# Mutating a minibinder against a *Candidatus* Rhodobacter lobularis outer membrane protein

This site asks a binder to satisfy two kinds of chemistry at once. An exposed strand edge offers backbone hydrogen bonds, while the surface beside it presents nonpolar side chains bordered by acidic and amide groups. The target is an outer membrane protein from *Candidatus* Rhodobacter lobularis, possibly a single domain of it, and the binder has 86 residues. All structures and outcomes here come from a prediction model, and real binding may differ.

Target sequence: MLGAFSGGADAQGQLTVTGEGAVQAAPDMATITVGVVSQEPTAAAALGETSASTGALLTLLSEIGIEQADMQTSNLQLSPVWDQRNSGSREQPGIVAYRASNNVTLRVRVLGDLGAILDDVVQSGATQFNGLVFGLQEPQPAQDAARAAAVGDALRKAALYAEAAGVSLGPILAINEGGVATPRPVEMAQFAARSGPVPIAQGELNITAQVTVVFEISGQ

Starting binder sequence: MEEELKKLKEALEKGLKELERRGMRPGVRVPVSVETPNFEFDLEFIVREDGSLEIPFKLKAKNLEVMKRVLNTLVDVMKEFFERNR

Here is the predicted structure of the unmutated complex.
């Protein structure tokens, strides 16, 4: 052919696809966060009482079989407690007490023990519970499986789109990890996108991953 | 007291059902709130980015025995939830 072909307009394009992967797993661990709090007339008393109570809690946890590696404390915190009575716009309220706090986080590796451990912790006088987290002791294999599934889903979608559009699917130009499904005001759009069956089994953790893959495409 | 704990159990189960309906996706939050004469229990079921289920909560209980019973109700509901499809 003559090489003066001006009709060589770019047939190249890009196909951007988001792939999703999911793996279900039963939790095998729980993490408890417990607050130890004291309020006393002086800062020294509040700090001392909170430190003593934290130490007692850590000792209890050791006695019931929680390993040191499964315990974590936060830094002690101290704040004044202000007099809320008769506060005027021109007068600052006085300090009436000091409040000290510390957080203890513990991992429970036998979920069957969770109720009994909570009972023992409540009995010890630690009455500020900040929550529970159910998870996996070894999360990486499930995370990696979800990531691989996400790439597979993107490849499947890319092939489907290319076939339907009558274009050739080219090489991968980019892979971007992320695209996390965050809670947003677009909950209605998420509902509309969920026309297929729910992929997770009831009563399991759903470990997910999302990738965005950009492919070169050509009209030929 | 037993009726109050039954009310709590039902509210927790409803929240977990909603969590499942929304696909257990990272960032999903389902609030649950129960107020009774013996306790106030506010919590959220939150799916973390790593897939773990986080349950931050605030519990005001009349006494230590009520606190234990409320916490154990939560634990029992969660055990049932996670053991349902083994």

In the starting model, binder strand 3 pairs with the target strand, joining L53, I55 and F57 to target F134, L132 and N130, respectively. Binder helix 2 covers the adjoining surface, from target V122 to the loop around G203. Each design is compared with the template, the best sequence up to that point.

## M67→T

With threonine at position 67 of binder helix 2, predicted affinity falls. Methionine reaches target V122, T127 and F129, whereas threonine keeps V122 and F129 but loses T127. Binder M24 gains a contact with target A201, and binder E20 loses one with target Q202. A short, polar, β-branched residue probably covers this patch less well and is less suited to a helix. M67 stays.

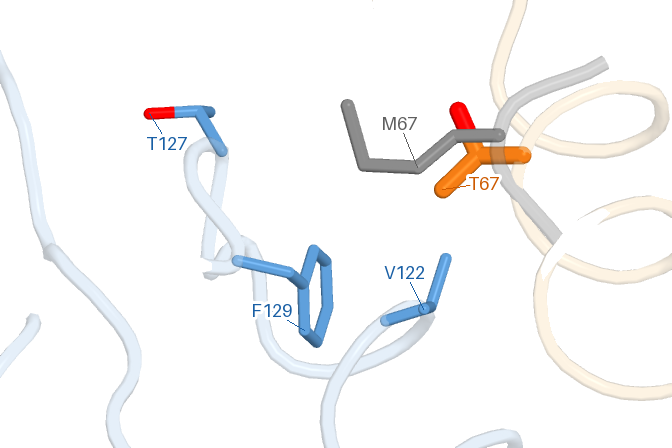
M67→T beside target V122, T127 and F129, with the old side chain in gray, the new one in orange and target residues in blue. Dashes in these pictures mark polar contacts in a single prediction; the description keeps to bonds found in a majority of the models.

## F81→K

This mutation, late in helix 2, scores far below the template. Phenylalanine lies against target G203. Lysine gives up that packing, and a backbone hydrogen bond to G203 appears instead, while binder E20 loses its hold on target Q202 and G203. Glycine leaves the backbone exposed, and a flat ring likely covers it better than a flexible, charged chain. F81 is retained.

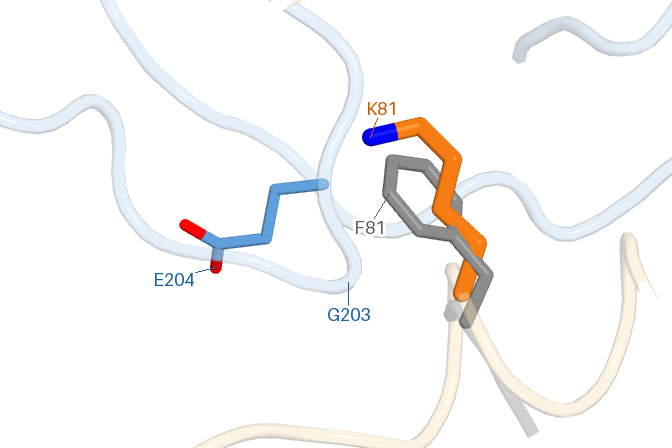
F81→K with target G203 and E204.

## K79→M

Predicted affinity rises when methionine replaces K79 in helix 2. The lysine has no persistent contact with the target, but methionine reaches target L111. An uncharged chain of similar length appears to extend the nonpolar interface onto this leucine. The design becomes the template.

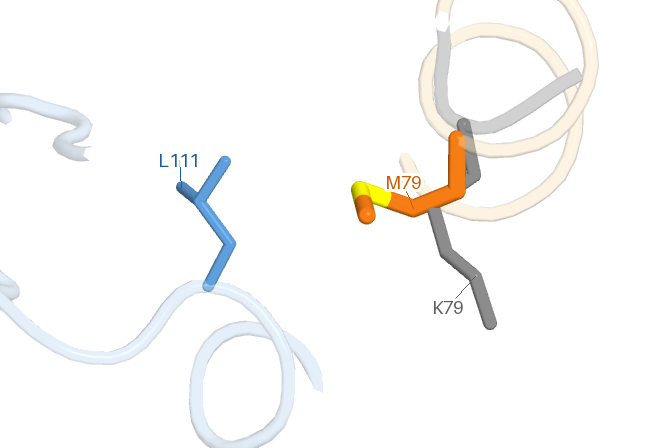
K79→M with target L111.

## L53→Y

Tyrosine at position 53 of strand 3 is far inferior by the score. It keeps leucine's backbone hydrogen bond to target F134, adds one to the backbone of target E204, and contacts target E204 and L205. Binder F82, however, loses its contacts with those same residues. The larger side chain may be competing with F82 for space, so that its new contacts come at the expense of existing ones. L53 stays.

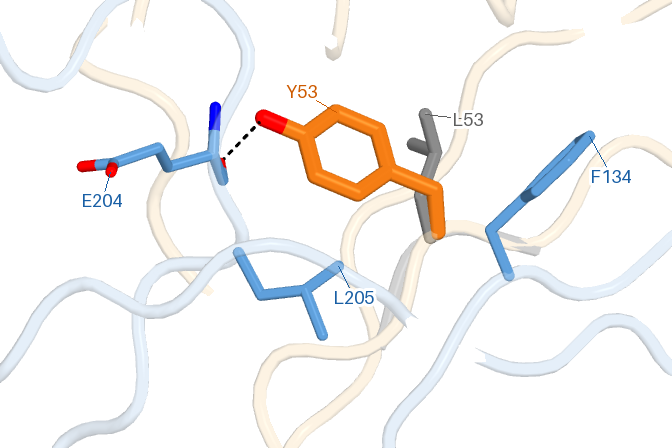
L53→Y with target F134, E204 and L205.

## L53→F

Phenylalanine at the same position also lowers predicted affinity, though less severely. The backbone bond persists, and the ring adds a contact with target F134, so the contacts alone do not explain the decline. Both aromatic residues may fit this space less well than leucine, with tyrosine's hydroxyl adding to the difficulty. The template is unchanged.

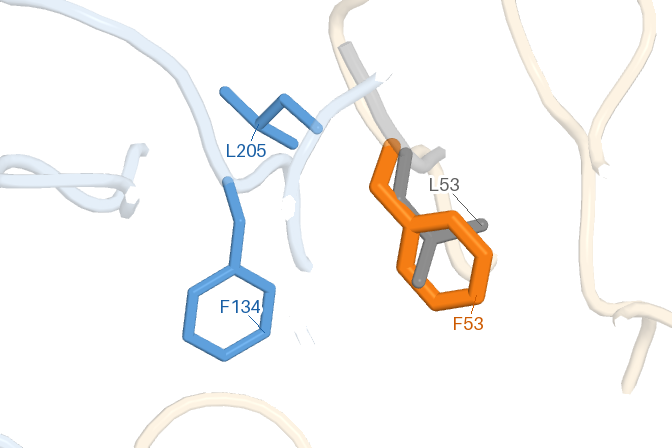
L53→F with target F134 and L205.

## F57→M

The design with methionine at position 57 of strand 3 is superior by the score. Like phenylalanine, methionine contacts target F129, N130 and G131 and keeps the backbone bond to N130, but it also reaches target L132. Binder I55 gains packing with L132 as binder L74 loses it, and binder K68 comes against target D119. A flexible chain plausibly follows the strand's surface more closely than a rigid ring. M57 is carried forward.

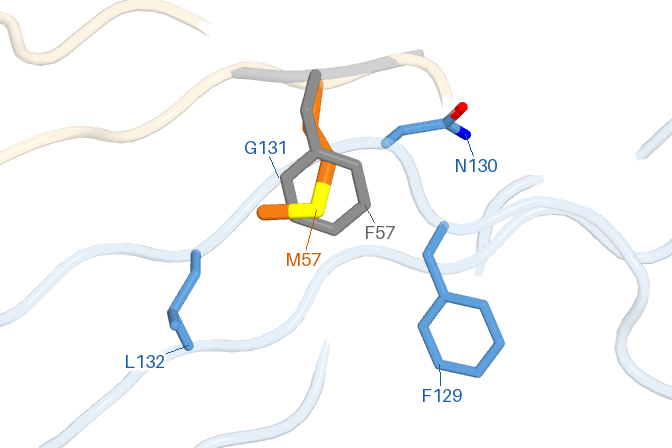
F57→M along target F129, N130, G131 and L132.

## L64→K

Predicted affinity increases with lysine at position 64 in helix 2. Leucine only touches target V122, while lysine preserves that contact and adds a hydrogen bond to the backbone of target Q123. Lysine seems suited to this border of the nonpolar patch, since its methylene groups can cover the valine while its amine reaches a carbonyl. K64 joins M57 and M79 in the template.

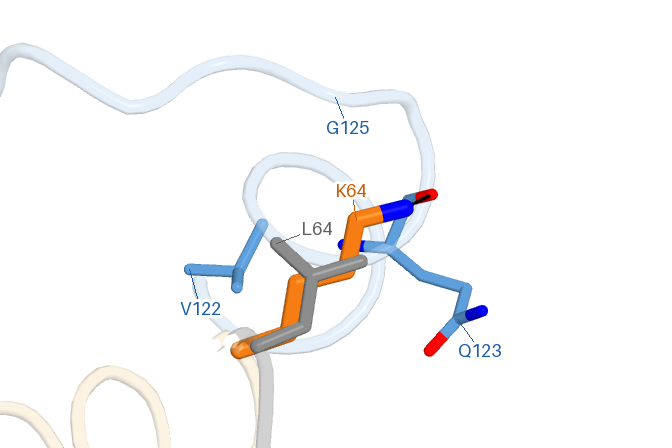
L64→K with target V122, Q123 and G125.

## G51→T

Replacing G51 in strand 3 with threonine scores below the template. Glycine only grazes target L205, N206 and I207. Threonine makes firmer contact with N206 and I207, but binder M24 loses its backbone hydrogen bond to N206. The added bulk may push the neighboring binder loop away, or the backbone here may need glycine's conformational freedom. G51 is kept.

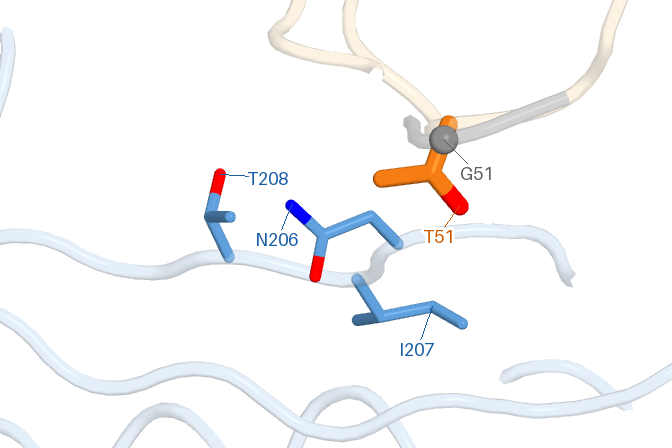
G51→T with target N206, I207 and T208.

## L74→Y

Predicted affinity falls sharply when L74 in helix 2 becomes tyrosine. Both residues contact target L132, with which leucine is again in touch in the current template. The only contact lost is between binder R48 and target V133, which hardly explains so large a change. Ring bulk or a polar hydroxyl in nonpolar surroundings could be responsible. L74 stays.

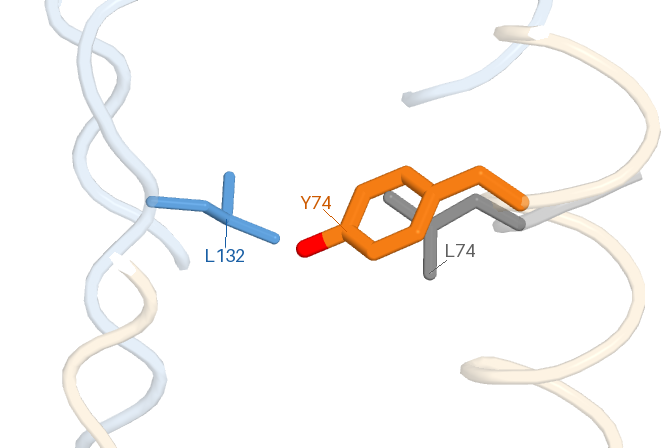
L74→Y with target L132.

## S52→A

Alanine at position 52 of strand 3 leaves the score essentially unchanged. Either residue only brushes target V133, F134, G135 and L205, so the serine hydroxyl appears to contribute little. Binder R48 again loses target V133, this time without penalty, which argues against that loss being the cause of the L74→Y result. The template keeps S52.

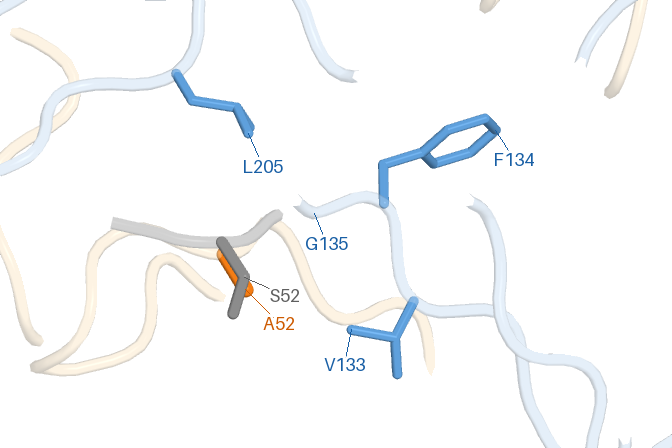
S52→A with target V133, F134, G135 and L205.

## K68→R

Arginine at position 68 in helix 2 scores about level with the template. Lysine contacts target D119, V122 and Q123 and hydrogen-bonds to Q123. Arginine forms a salt bridge with D119 but gives up V122 and Q123. The new charge pair apparently just offsets the lost interactions, and K68 is retained.

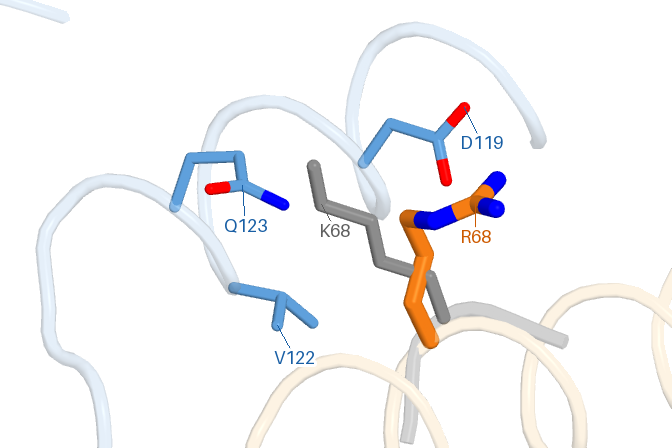
K68→R with target D119, V122 and Q123.

## R21→K

Predicted affinity holds steady when R21 in helix 1 becomes lysine. Neither side chain has a lasting contact with the target, and the positive charge is conserved, so the interface has little reason to respond. R21 stays.

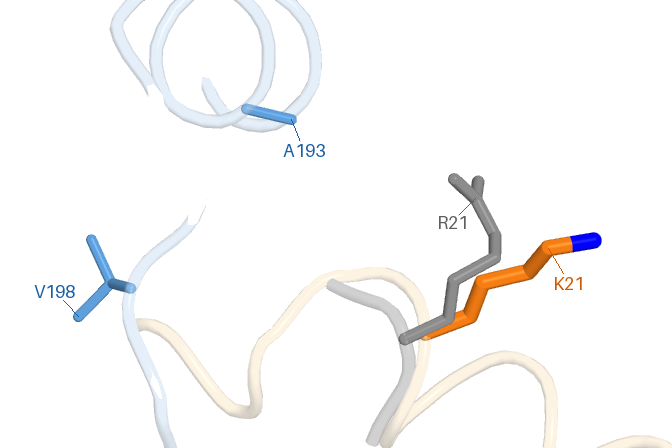
R21→K with target A193 and V198.

## R84→D

Reversing the charge at position 84, near the end of helix 2, makes no appreciable difference to the score. Arginine only skims target Q202 and G203, and aspartate makes no regular contact. The arginine's marginal contacts therefore seem dispensable. The mutation is not adopted.

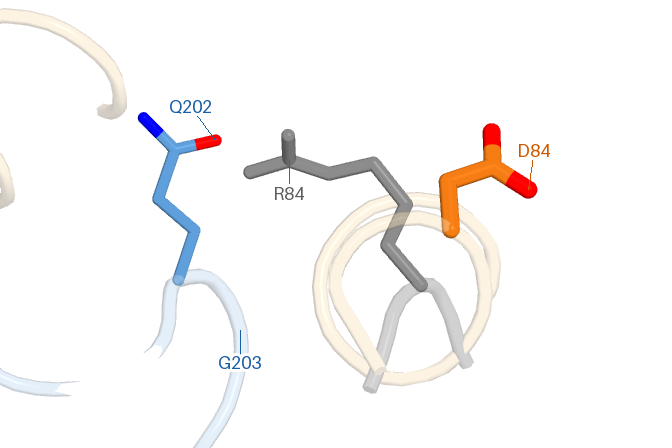
R84→D with target Q202 and G203.

## R22→E

This charge reversal in helix 1 scores on a par with the template. Neither arginine nor glutamate engages the target consistently, which suggests that charge at this position matters little to the interface. R22 is kept.

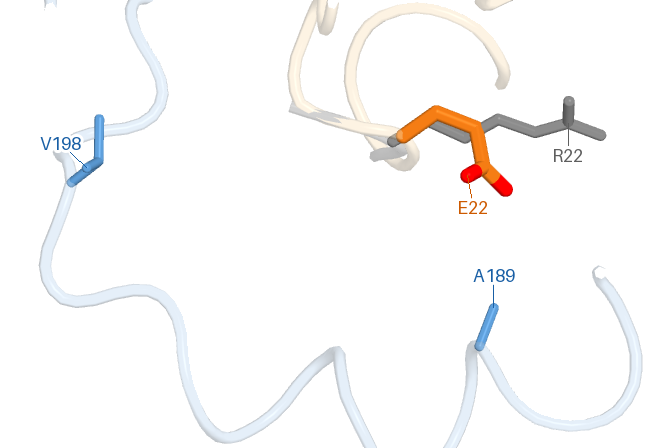
R22→E with target A189 and V198.

## L53→E

With glutamate at position 53 of strand 3, predicted affinity decreases. The backbone bond to target F134 survives, and the side chain gains a contact with target L205. Placing a carboxylate beside these nonpolar residues probably carries a desolvation cost. Together with the aromatic variants, this suggests that the position prefers a moderately sized, nonpolar side chain. L53 stays.

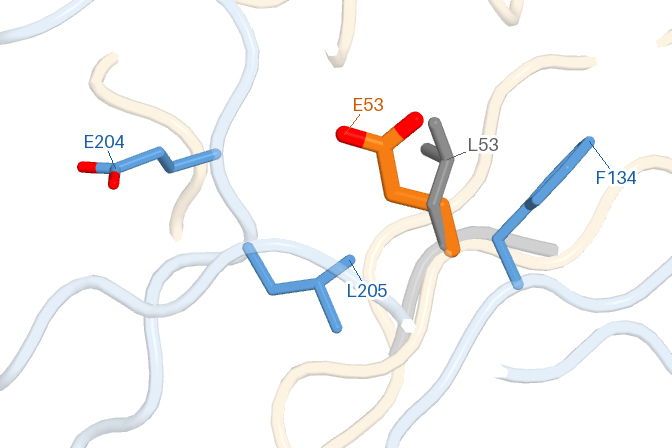
L53→E with target F134, E204 and L205.

## K58→F

Phenylalanine at position 58 of strand 3 is neither superior nor inferior by the score. Like lysine, it makes only glancing contact with target F129. Side chains alternate between the faces of a strand, so this one probably points away from the surface that binder M57 occupies. The template keeps K58.

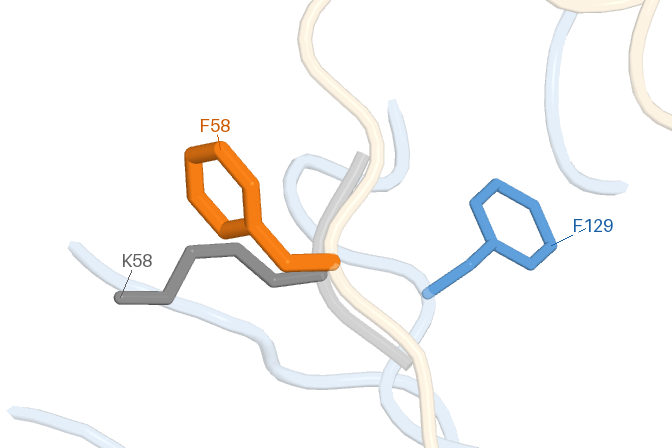
K58→F with target F129.

## L74→F

Predicted affinity is about the same with phenylalanine at position 74 in helix 2. The ring keeps leucine's contact with target L132, although binder I55 loses its packing there. Since a ring is tolerated, the large penalty for tyrosine most likely comes from its hydroxyl, through polarity or extra length. L74 is retained.

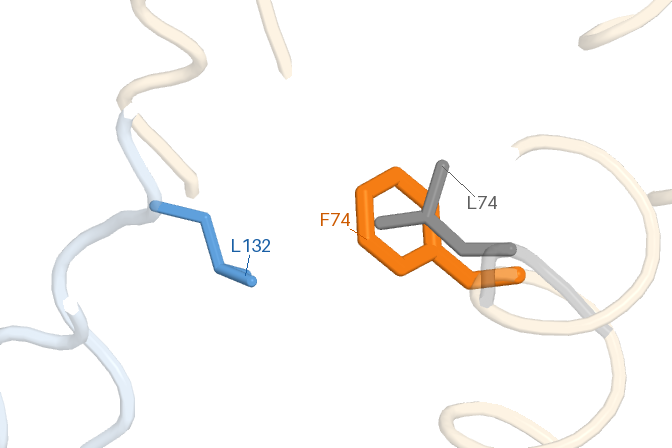
L74→F with target L132.

## The final design

The best design carries F57→M, L64→K and K79→M. It scores far above the starting binder, and its interface is predicted with confidence. In this model, binder M79 contacts target F134 as well as L111.

Final binder sequence: MEEELKKLKEALEKGLKELERRGMRPGVRVPVSVETPNFEFDLEFIVREDGSLEIPMKLKAKNKEVMKRVLNTLVDVMMEFFERNR

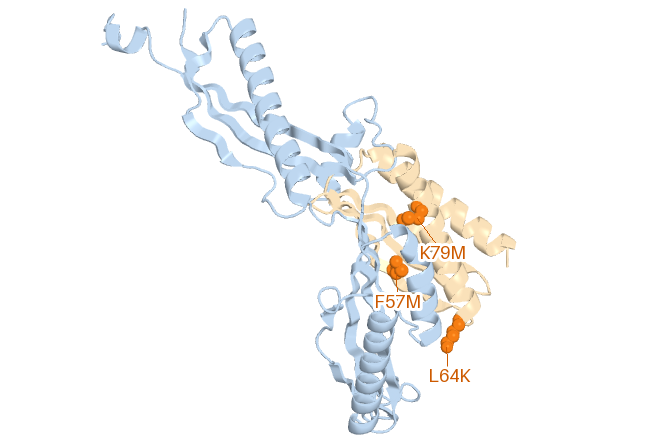
The final complex, with the target in pale blue, the binder in pale orange and side chains that differ from the start as orange spheres.

## What this target wants from a binder

The predictions favor a strand paired with target N130, L132 and F134 through binder positions 57, 55 and 53, alongside a helix that covers the nonpolar surface. On the strand, flexible methionine is preferred to phenylalanine at 57, leucine is the best residue tried at 53, and glycine is preferred to threonine at 51.

On the binder helix, the models favor methionine at 67 for target V122 and F129, leucine or phenylalanine at 74 for target L132, methionine at 79 for target L111, and phenylalanine at 81 over target G203. Binder I55, L71, V75, M78 and F82 also supply nonpolar contacts, though their individual importance is untested. At the polar border, long basic side chains suit the site: lysine at binder position 64 reaches the backbone of target Q123, and either lysine or arginine at 68 meets target D119. The tested changes at binder positions 21, 22, 52, 58 and 84 have little effect.

The predictions disfavor aromatic or acidic residues at binder position 53, threonine at 51 or 67, tyrosine at 74 and lysine at 81. An added contact does not by itself raise predicted affinity, and the favored mutations are those that extend a residue's reach while preserving the contacts it already makes.